Changing a nanobody against a fungal cyclin-dependent kinases regulatory subunit

The target is the cyclin-dependent kinases regulatory subunit from Ascomycota.

Target sequence: MATTAKNTAALVSSPPSRKNARSVRSLTDAERARLEEFAELIHYSPRYSDDSHEYRHVMLPKQMLKVIPKEYFDGDTGTLKILYEEEWRGLGITQSLGWEHYETHVPEPWILLFRRSK

Starting nanobody, numbered sequentially along the chain: QVQLVESGGGSVQAGGSLRLSCAASGNISNIQALGWFRQAPGKEREGVAALRKEEGTTYYADSVKGRFTVSLDNAKNTVYLQMNSLKPEDTALYYCAALLGPYSTAPFLKSAFNYWGQGTQVTVSA

A model of the two together, with the target as the first chain:
């Protein structure tokens, strides 16, 4: 009983595909200096998993949003875009290899949702 | 409105088992996920196990994977947490929670859950 595709093609918001990939937006020295103030305040959740992926969410201090480059935000929704690894590492998020930013949480834009294939 | 009532907590020696139940009632047709969270003294509430109602996908914290099993009885609208091989570090107040909102696909993000039970205490002695 797979749900048929026409059964509303109920589309869960998926990670961004590479077909319309944007360029990585590197930080300036001034931006990096301001962001460093927040690195120790970043909160990392414990991991959880299903059969195929590990998951973690990372919570930025709300004040940090004021210093993140505007290009990292979706102008229509006001949430963070799905960030490339260089970009979220540039914000000061420290975690091992293989994690991808895969989804946003609209009511709380300072929360980044990460997953990694098992 | 959704009401969640947990039961099945108690005290057990390390290595033992307990089964928690959470009966859901009220306007339950819109529930997308049911989950178990726990809070030990002095710690933040953390996700333990969750189940997405339509897809049946189950999620487990790394700390409980292989020991705990979440399941759902749709006819009774009751979610269960079977806890085996219990350890003292599993001691906590265990909460059942229901997620109804359309914005979250992350079943351990506690702020996305709309309804919570009052909790049932699990105490595991060495």
């Amino acid at each position: 009983m797979a749900t048929t595709a026409k059964n509303t093609a109920a589309l869960v918001s998926s990670p961004p595909s590479r077909k319309n990939a944007r360029s990585v937006r590197s930080l300036t020295d001034a931006e990096r200096a301001r962001l460093e103030e927040f690195a120790e305040l970043i909160h990392y959740s414990p991991r959880y998993s299903d059969d195929s992926h590990e998951y973690r969410h990372v919570m930025l201090p709300k004040q940090m949003l004021k210093v993140i480059p505007k290009e990292y935000f979706d102008g229509d929704t006001g949430t963070l875009k799905i960030l490339y690894e260089e970009e979220w590492r540039g914000l000061g998020i420290t975690q091992s290899l293989g994690w991808e930013h895969y989804e946003t949480h609209v009511p709380e834009p300072w929360i980044l949702l990460f997953r990694r294939s098992k | 409105q959704v009401q969640l009532v947990e039961s099945g907590g108690g005290s057990v020696q390390a290595g033992g088992s307990l089964r928690l139940s959470c009966a859901a009632s009220g306007n339950i047709s819109n529930i997308q996920a049911l989950g178990w969270f726990r809070q030990a003294p002095g710690k933040e509430r953390e996700g333990v196990a969750a189940l997405r109602k339509e897809e049946g996908t189950t999620y487990y914290a790394d700390s409980v994977k292989g020991r705990f099993t979440v399941s759902l009885d749709n006819a009774k609208n009751t979610v269960y947490l079977q806890m085996n091989s219990l350890k003292p570090e599993d001691t906590a107040l265990y909460y059942c929670a229901a997620l109804l909102g359309p914005y979250s696909t992350a079943p351990f993000l506690k702020s996305a859950f709309n309804y919570w039970g009052q909790g049932t205490q699990v105490t595991v002695s060495a």

All structures here are predicted, and every binding outcome is computed from them rather than measured.

The first variant combines F108→I and S111→I in the binder's CDR3, where F108 rests against target Y48 and S111 hydrogen-bonds to target E108. It ranks far lower than the starting design, which remains the parent. No reliable complex is modelled. Isoleucine supplies neither a flat ring nor a hydroxyl, and either loss could be responsible.

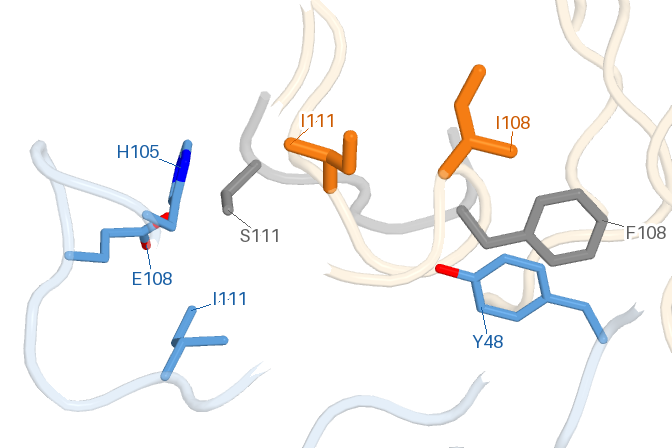
F108→I and S111→I on the parent's pose near target Y48 and E108, with old side chains gray, new ones orange and target residues blue. These views use one predicted model apiece and draw its polar contacts as dashes; the description keeps to bonds found in a majority of the models.

T105→L replaces a CDR3 threonine that lies against target E103 and hydrogen-bonds to it through both backbone and side chain. Predicted binding is essentially unchanged, and the parent is kept. The leucine only grazes target Y102 and E103, so the threonine's hydrogen bonds appear dispensable.

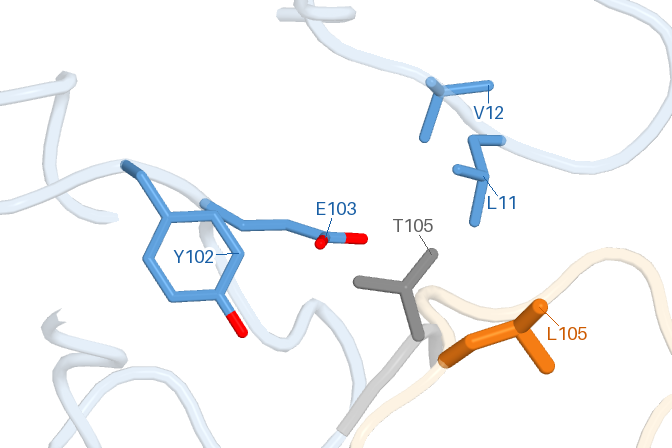
T105→L beside target Y102 and E103.

Y103→L and F108→R change the CDR3 rings that meet target P107 and Y48, respectively. The pair is predicted to impair binding severely, and the nanobody finds no convincing placement. Two aromatic surfaces are gone and a charge is added, so the cause cannot be narrowed to one change.

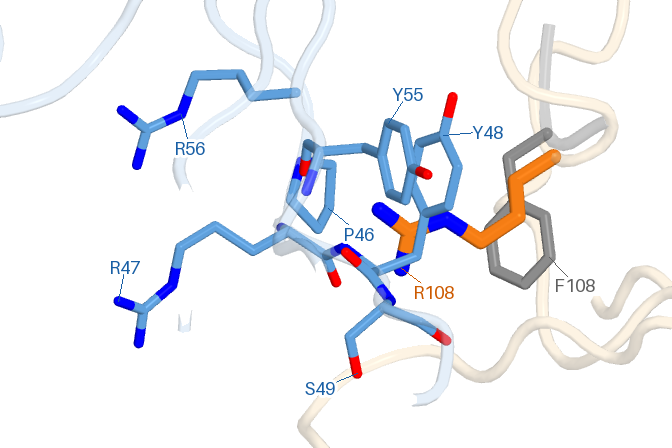
F108→R on the parent's pose, near target Y48 and Y55.

F108→Q comes with S111→K, again at the binder's contacts with target Y48 and E108. Predicted binding is greatly reduced, with no dependable structure for the complex. Lysine might in principle pair with the glutamate, but any such attraction seems insufficient when the phenylalanine and serine are both missing.

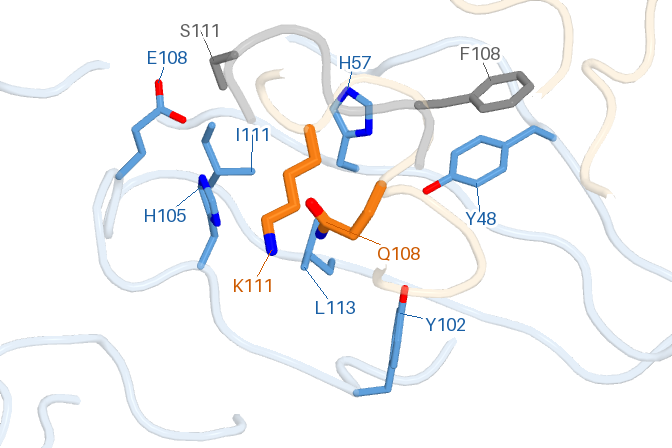
F108→Q and S111→K on the parent's pose, near target Y48, H105 and E108.

The next variant has L109→A and S111→G. In the parent, this CDR3 leucine nestles among target H57, H105 and I111, and the serine bonds to target E108. The variant ranks far lower, and its position on the target is uncertain. Shortening both side chains probably strips away nonpolar contact and a hydrogen bond together.

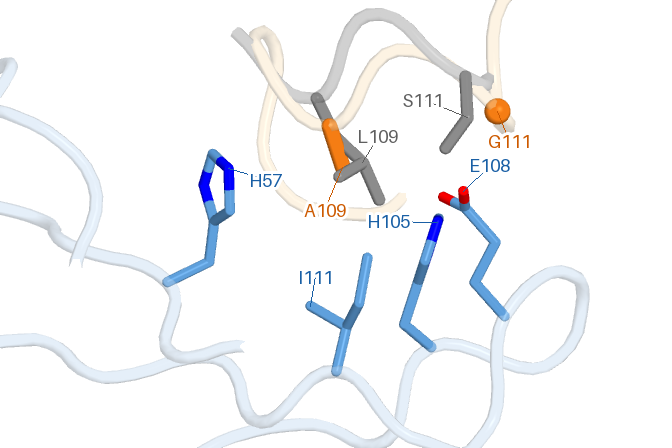
L109→A and S111→G near target H57, H105, E108 and I111.

K110→P changes a CDR3 lysine that makes no lasting contact with the target. Predicted binding is improved, and this variant becomes the parent. The proline makes no lasting contact either, but binder P102 and Y103 now reach target L11, and binder S104 hydrogen-bonds to target H105. Proline restricts the backbone, so it may hold the loop in a shape that suits this surface.

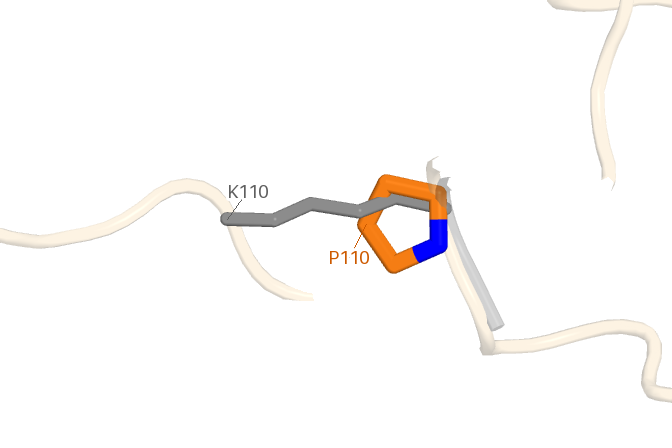
K110→P, with the old binder laid onto the new pose and no target residue near enough to draw.

T58→K and T105→S follow. The CDR2 threonine only brushes target S49 and D50, while the CDR3 threonine hydrogen-bonds to target E103. The variant ranks higher, and both changes join K110→P in the parent. Binder K58 stays at the edge of target S49 and D50, binder S105 touches target E103 only lightly, and the contacts with target L11 disappear. A positive charge near target D50 could help, but no salt bridge is seen, and the contacts do not explain the gain.

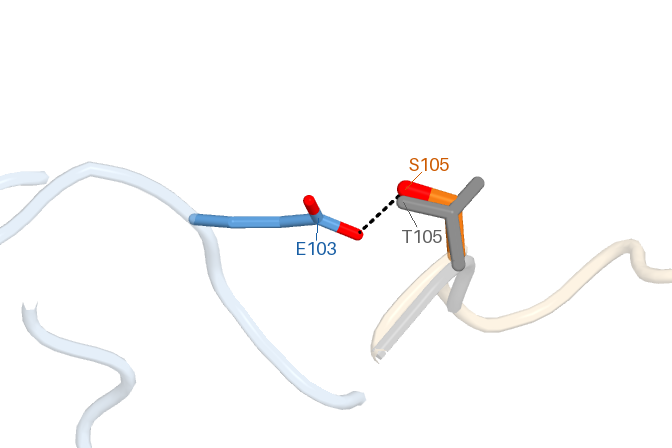
T105→S beside target E103.

T57→V and A106→S alter a CDR2 threonine lying against target D50 and a CDR3 alanine that just reaches target L113. Together they are predicted to impair binding greatly. The nanobody binds in a different modelled orientation, with its V57 grazing target T94 and its S106 making no regular contact. Removing a hydroxyl beside an aspartate and adding one beside a leucine may each be a poor match.

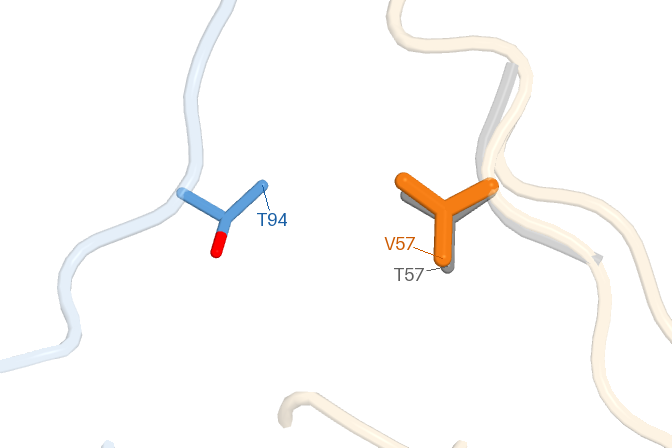
T57→V near target T94, with the old binder laid onto the new pose.

E55→S in CDR2 is paired with S104→Y in CDR3. Neither old residue keeps a consistent contact with the target in the current parent. This pair is predicted to improve binding, and both changes are carried forward. The new residues also lack consistent contacts, so the interface offers no direct explanation. A change in overall charge or in loop shape is possible, and neither change can be credited alone.

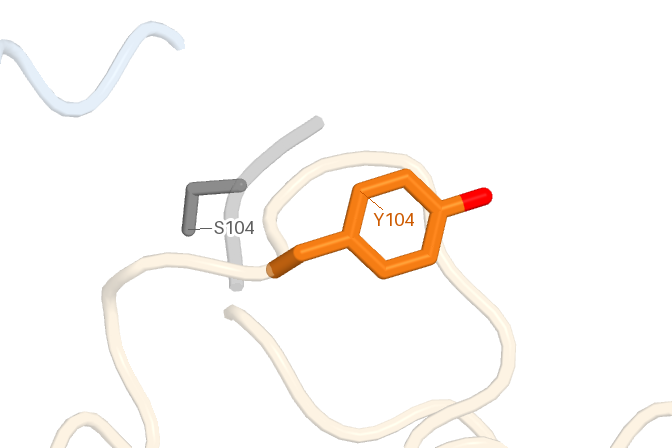
S104→Y, with the old binder laid onto the new pose and no target residue near enough to draw.

Y103→S and F108→L replace two CDR3 rings. The tyrosine now lies along target H105, V106 and P107, and the phenylalanine still meets target Y48. Predicted binding is sharply reduced. The serine loses hold of the target, while the leucine does reach Y48. Binder A106 and P107 gain contacts with target L113 and Y48, respectively, but binder Y59 leaves Y48. These smaller contacts apparently cannot stand in for the aromatic surfaces.

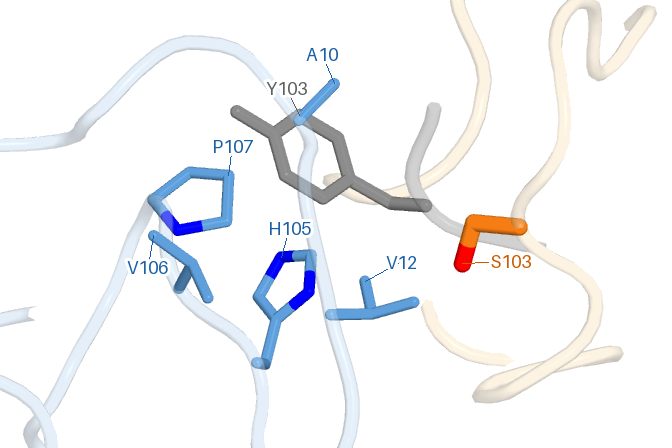
Y103→S near target H105, V106 and P107.

L109→V shortens the CDR3 side chain that sits among target H57, H105 and I111. The variant ranks lower than the parent. Valine keeps both histidines but falls short of I111, and binder Y59 loses target Y48. Since this is a single change that stays nonpolar, it suggests that the site needs the reach and shape of leucine.

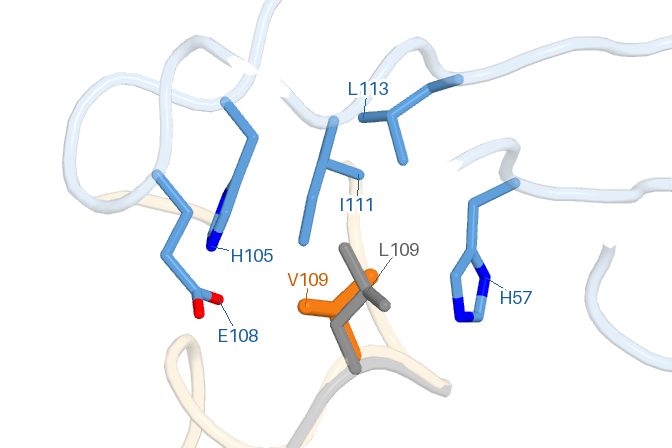
L109→V near target H57, H105 and I111, with the old binder laid onto the new pose.

F108→Y adds a hydroxyl to the binder ring that rests against target Y48. Predicted binding is reduced by a wide margin. The tyrosine keeps Y48, reaches target Y55 and hydrogen-bonds to target Y102, and binder A61, D62 and A106 also gain contacts. However, binder Y59 loses target Y48, binder Y103 loses target H105, and binder L109 loses target I111. Making room for the hydroxyl probably disturbs the surrounding fit, which shows how a new hydrogen bond can cost more than it brings.

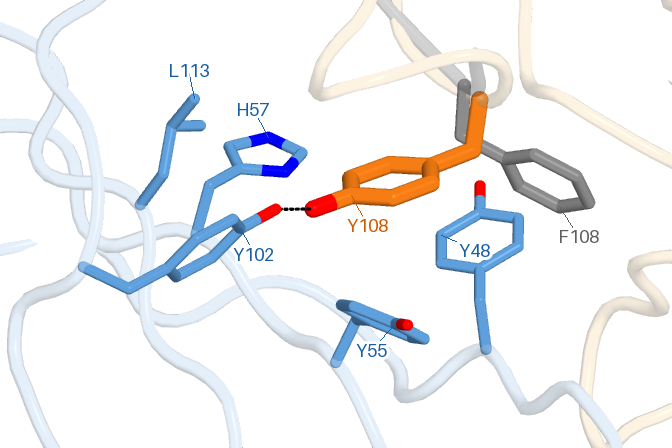
F108→Y among target Y48, Y55 and Y102, with the old binder laid onto the new pose.

Y103→P is combined with S105→Y. The parent's tyrosine covers target H105, V106 and P107, while its serine now touches target E103 and makes a backbone hydrogen bond with target Y102. The combination ranks lower. The proline has no persistent contact. The new tyrosine keeps the serine's contacts and adds target L113, and binder P107 meets target Y48. The likeliest reading is that a ring at binder position 105 does not make up for the one removed at 103.

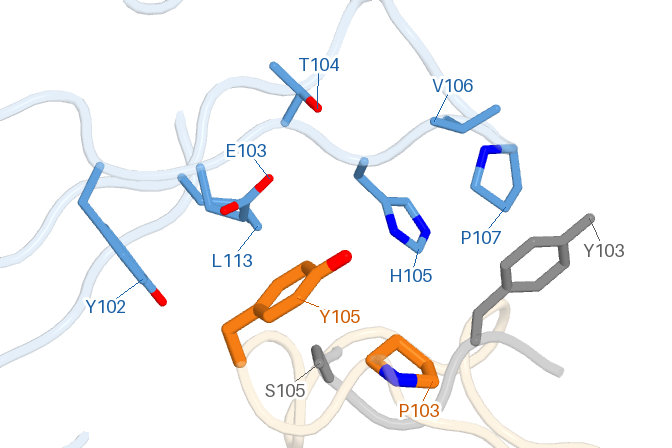
Y103→P and S105→Y near target Y102, E103, H105, P107 and L113.

Y59→E and L109→R affect both sides of the binding site. The CDR2 tyrosine lies against target Y48, D50 and Y55, and the CDR3 leucine against target H57, H105 and I111. Predicted binding is greatly reduced, and no trustworthy arrangement emerges. Glutamate would bring like charge toward target D50, and arginine would put a long, charged group where a nonpolar one fits. Either could be enough.

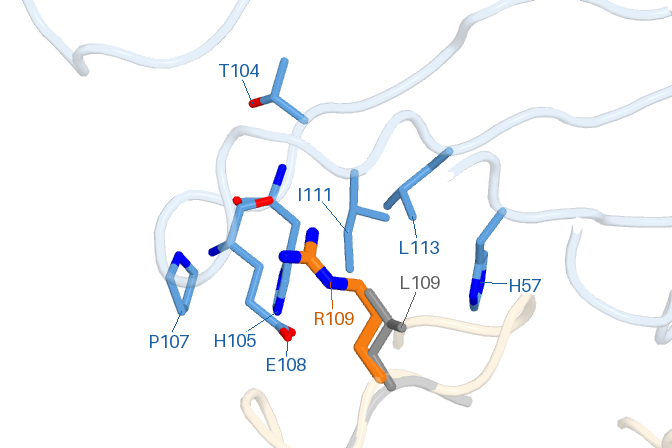
L109→R on the parent's pose, near target H57, H105 and I111.

Y59→D and S111→H change that same CDR2 tyrosine and the CDR3 serine, which now hydrogen-bonds to both target H105 and E108. This variant ranks far below the parent and has no well-defined docking position. Aspartate lacks the ring and may repel target D50, while histidine may be too bulky for the serine's place. Their separate effects are unknown.

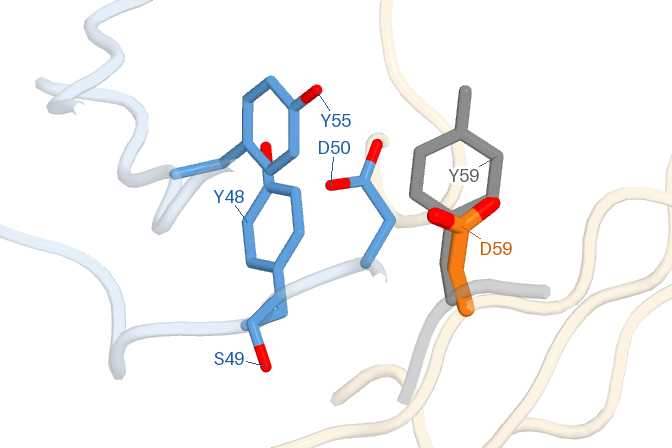
Y59→D near target Y48, D50 and Y55.

Y103→S is now paired with S105→K, changing the binder ring along target H105 to P107 and the serine beside target Y102 and E103. The changes are predicted to impair binding. Binder S103 keeps no regular contact, and binder P107 picks up target Y48. The lysine touches target E103 without forming a salt bridge, and the backbone bond to target Y102 is lost. The drop is smaller than when Y103→S came with F108→L, which hints that the leucine added to that loss.

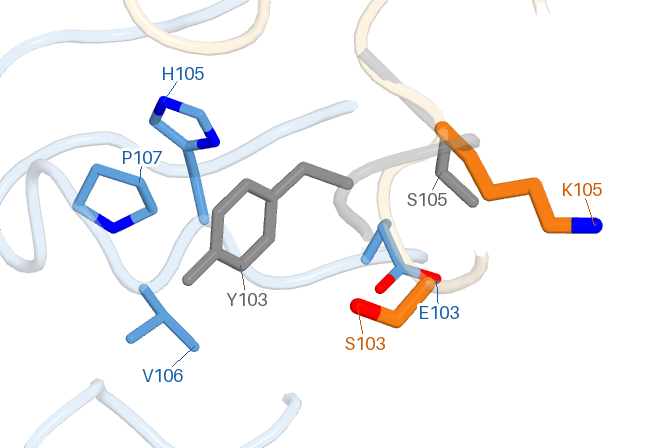
Y103→S and S105→K near target E103, H105, V106 and P107.

F108→E exchanges the binder ring against target Y48 for an acidic side chain. On its own, this change is predicted to impair binding severely, and the complex cannot be modelled with confidence. A carboxylate is costly to remove from water and offers little surface to a tyrosine ring, which probably explains the result.

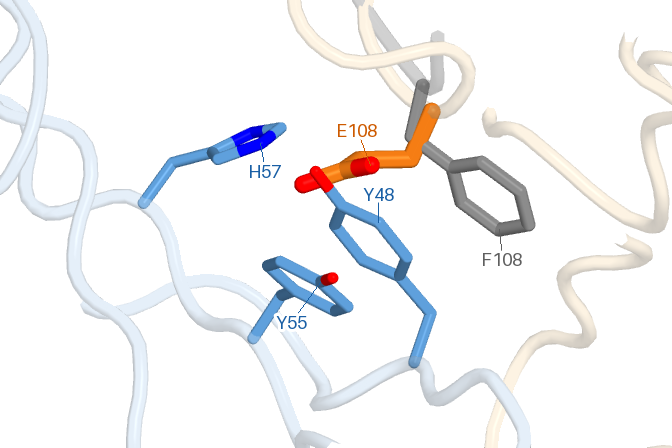
F108→E on the parent's pose, near target Y48, Y55 and H57.

Y103→W enlarges the CDR3 ring that lies along target H105, V106 and P107. The variant ranks far lower. The binder shifts, the tryptophan holds no stable contact, and the neighboring binder Y104 takes over that stretch. Binder S105 loses target E103, and binder S111 loses its hydrogen bond to target H105. The larger ring seems not to fit, so being aromatic is not enough here.

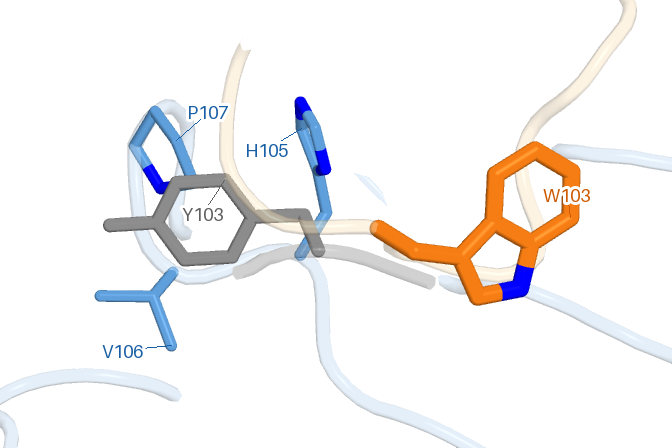
Y103→W near target H105, V106 and P107.

The best design overall carries E55→S, T58→K, S104→Y, T105→S and K110→P. It ranks far higher than the starting nanobody, and its interface is predicted with confidence.

Final sequence: QVQLVESGGGSVQAGGSLRLSCAASGNISNIQALGWFRQAPGKEREGVAALRKESGTKYYADSVKGRFTVSLDNAKNTVYLQMNSLKPEDTALYYCAALLGPYYSAPFLPSAFNYWGQGTQVTVSA

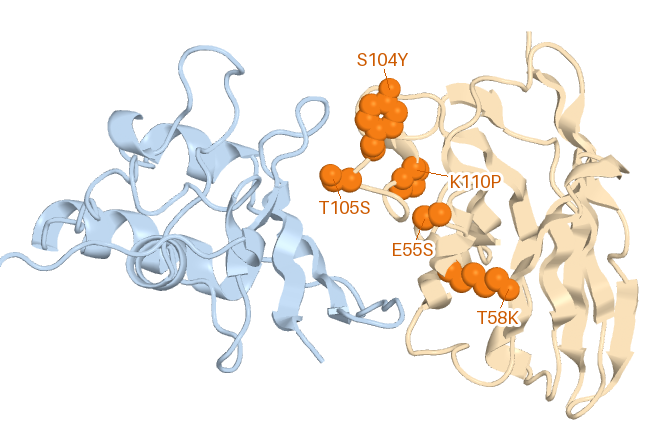
The final complex, with the target pale blue, the binder pale orange and side chains that differ from the start as orange spheres.

Against this target, the predictions favor a closely fitted set of aromatic and nonpolar side chains in CDR3. The binder does best with phenylalanine at 108 against target Y48, leucine at 109 among target H57, H105 and I111, and tyrosine at 103 along target H105 to P107. Even a similar residue lowers predicted binding at each position.

Binder Y59, against target Y48, D50 and Y55, and binder S111, bonded to target H105 and E108, also look worth keeping, as does T57 beside target D50, although these were changed only in pairs. The framework adds contacts that were never varied: binder Y60 and K65 hydrogen-bond to target S49, and binder D62 forms a salt bridge with target R47.

The predicted gains come from the margins of this interface. Proline is favored at binder position 110, position 105 tolerates serine or leucine, and the changes at 55, 58 and 104 are supported only as parts of pairs. The predictions argue against charge or an added hydroxyl at binder position 108, a shorter side chain at 109, a larger ring or no aromatic ring at 103, and probably an acid at 59.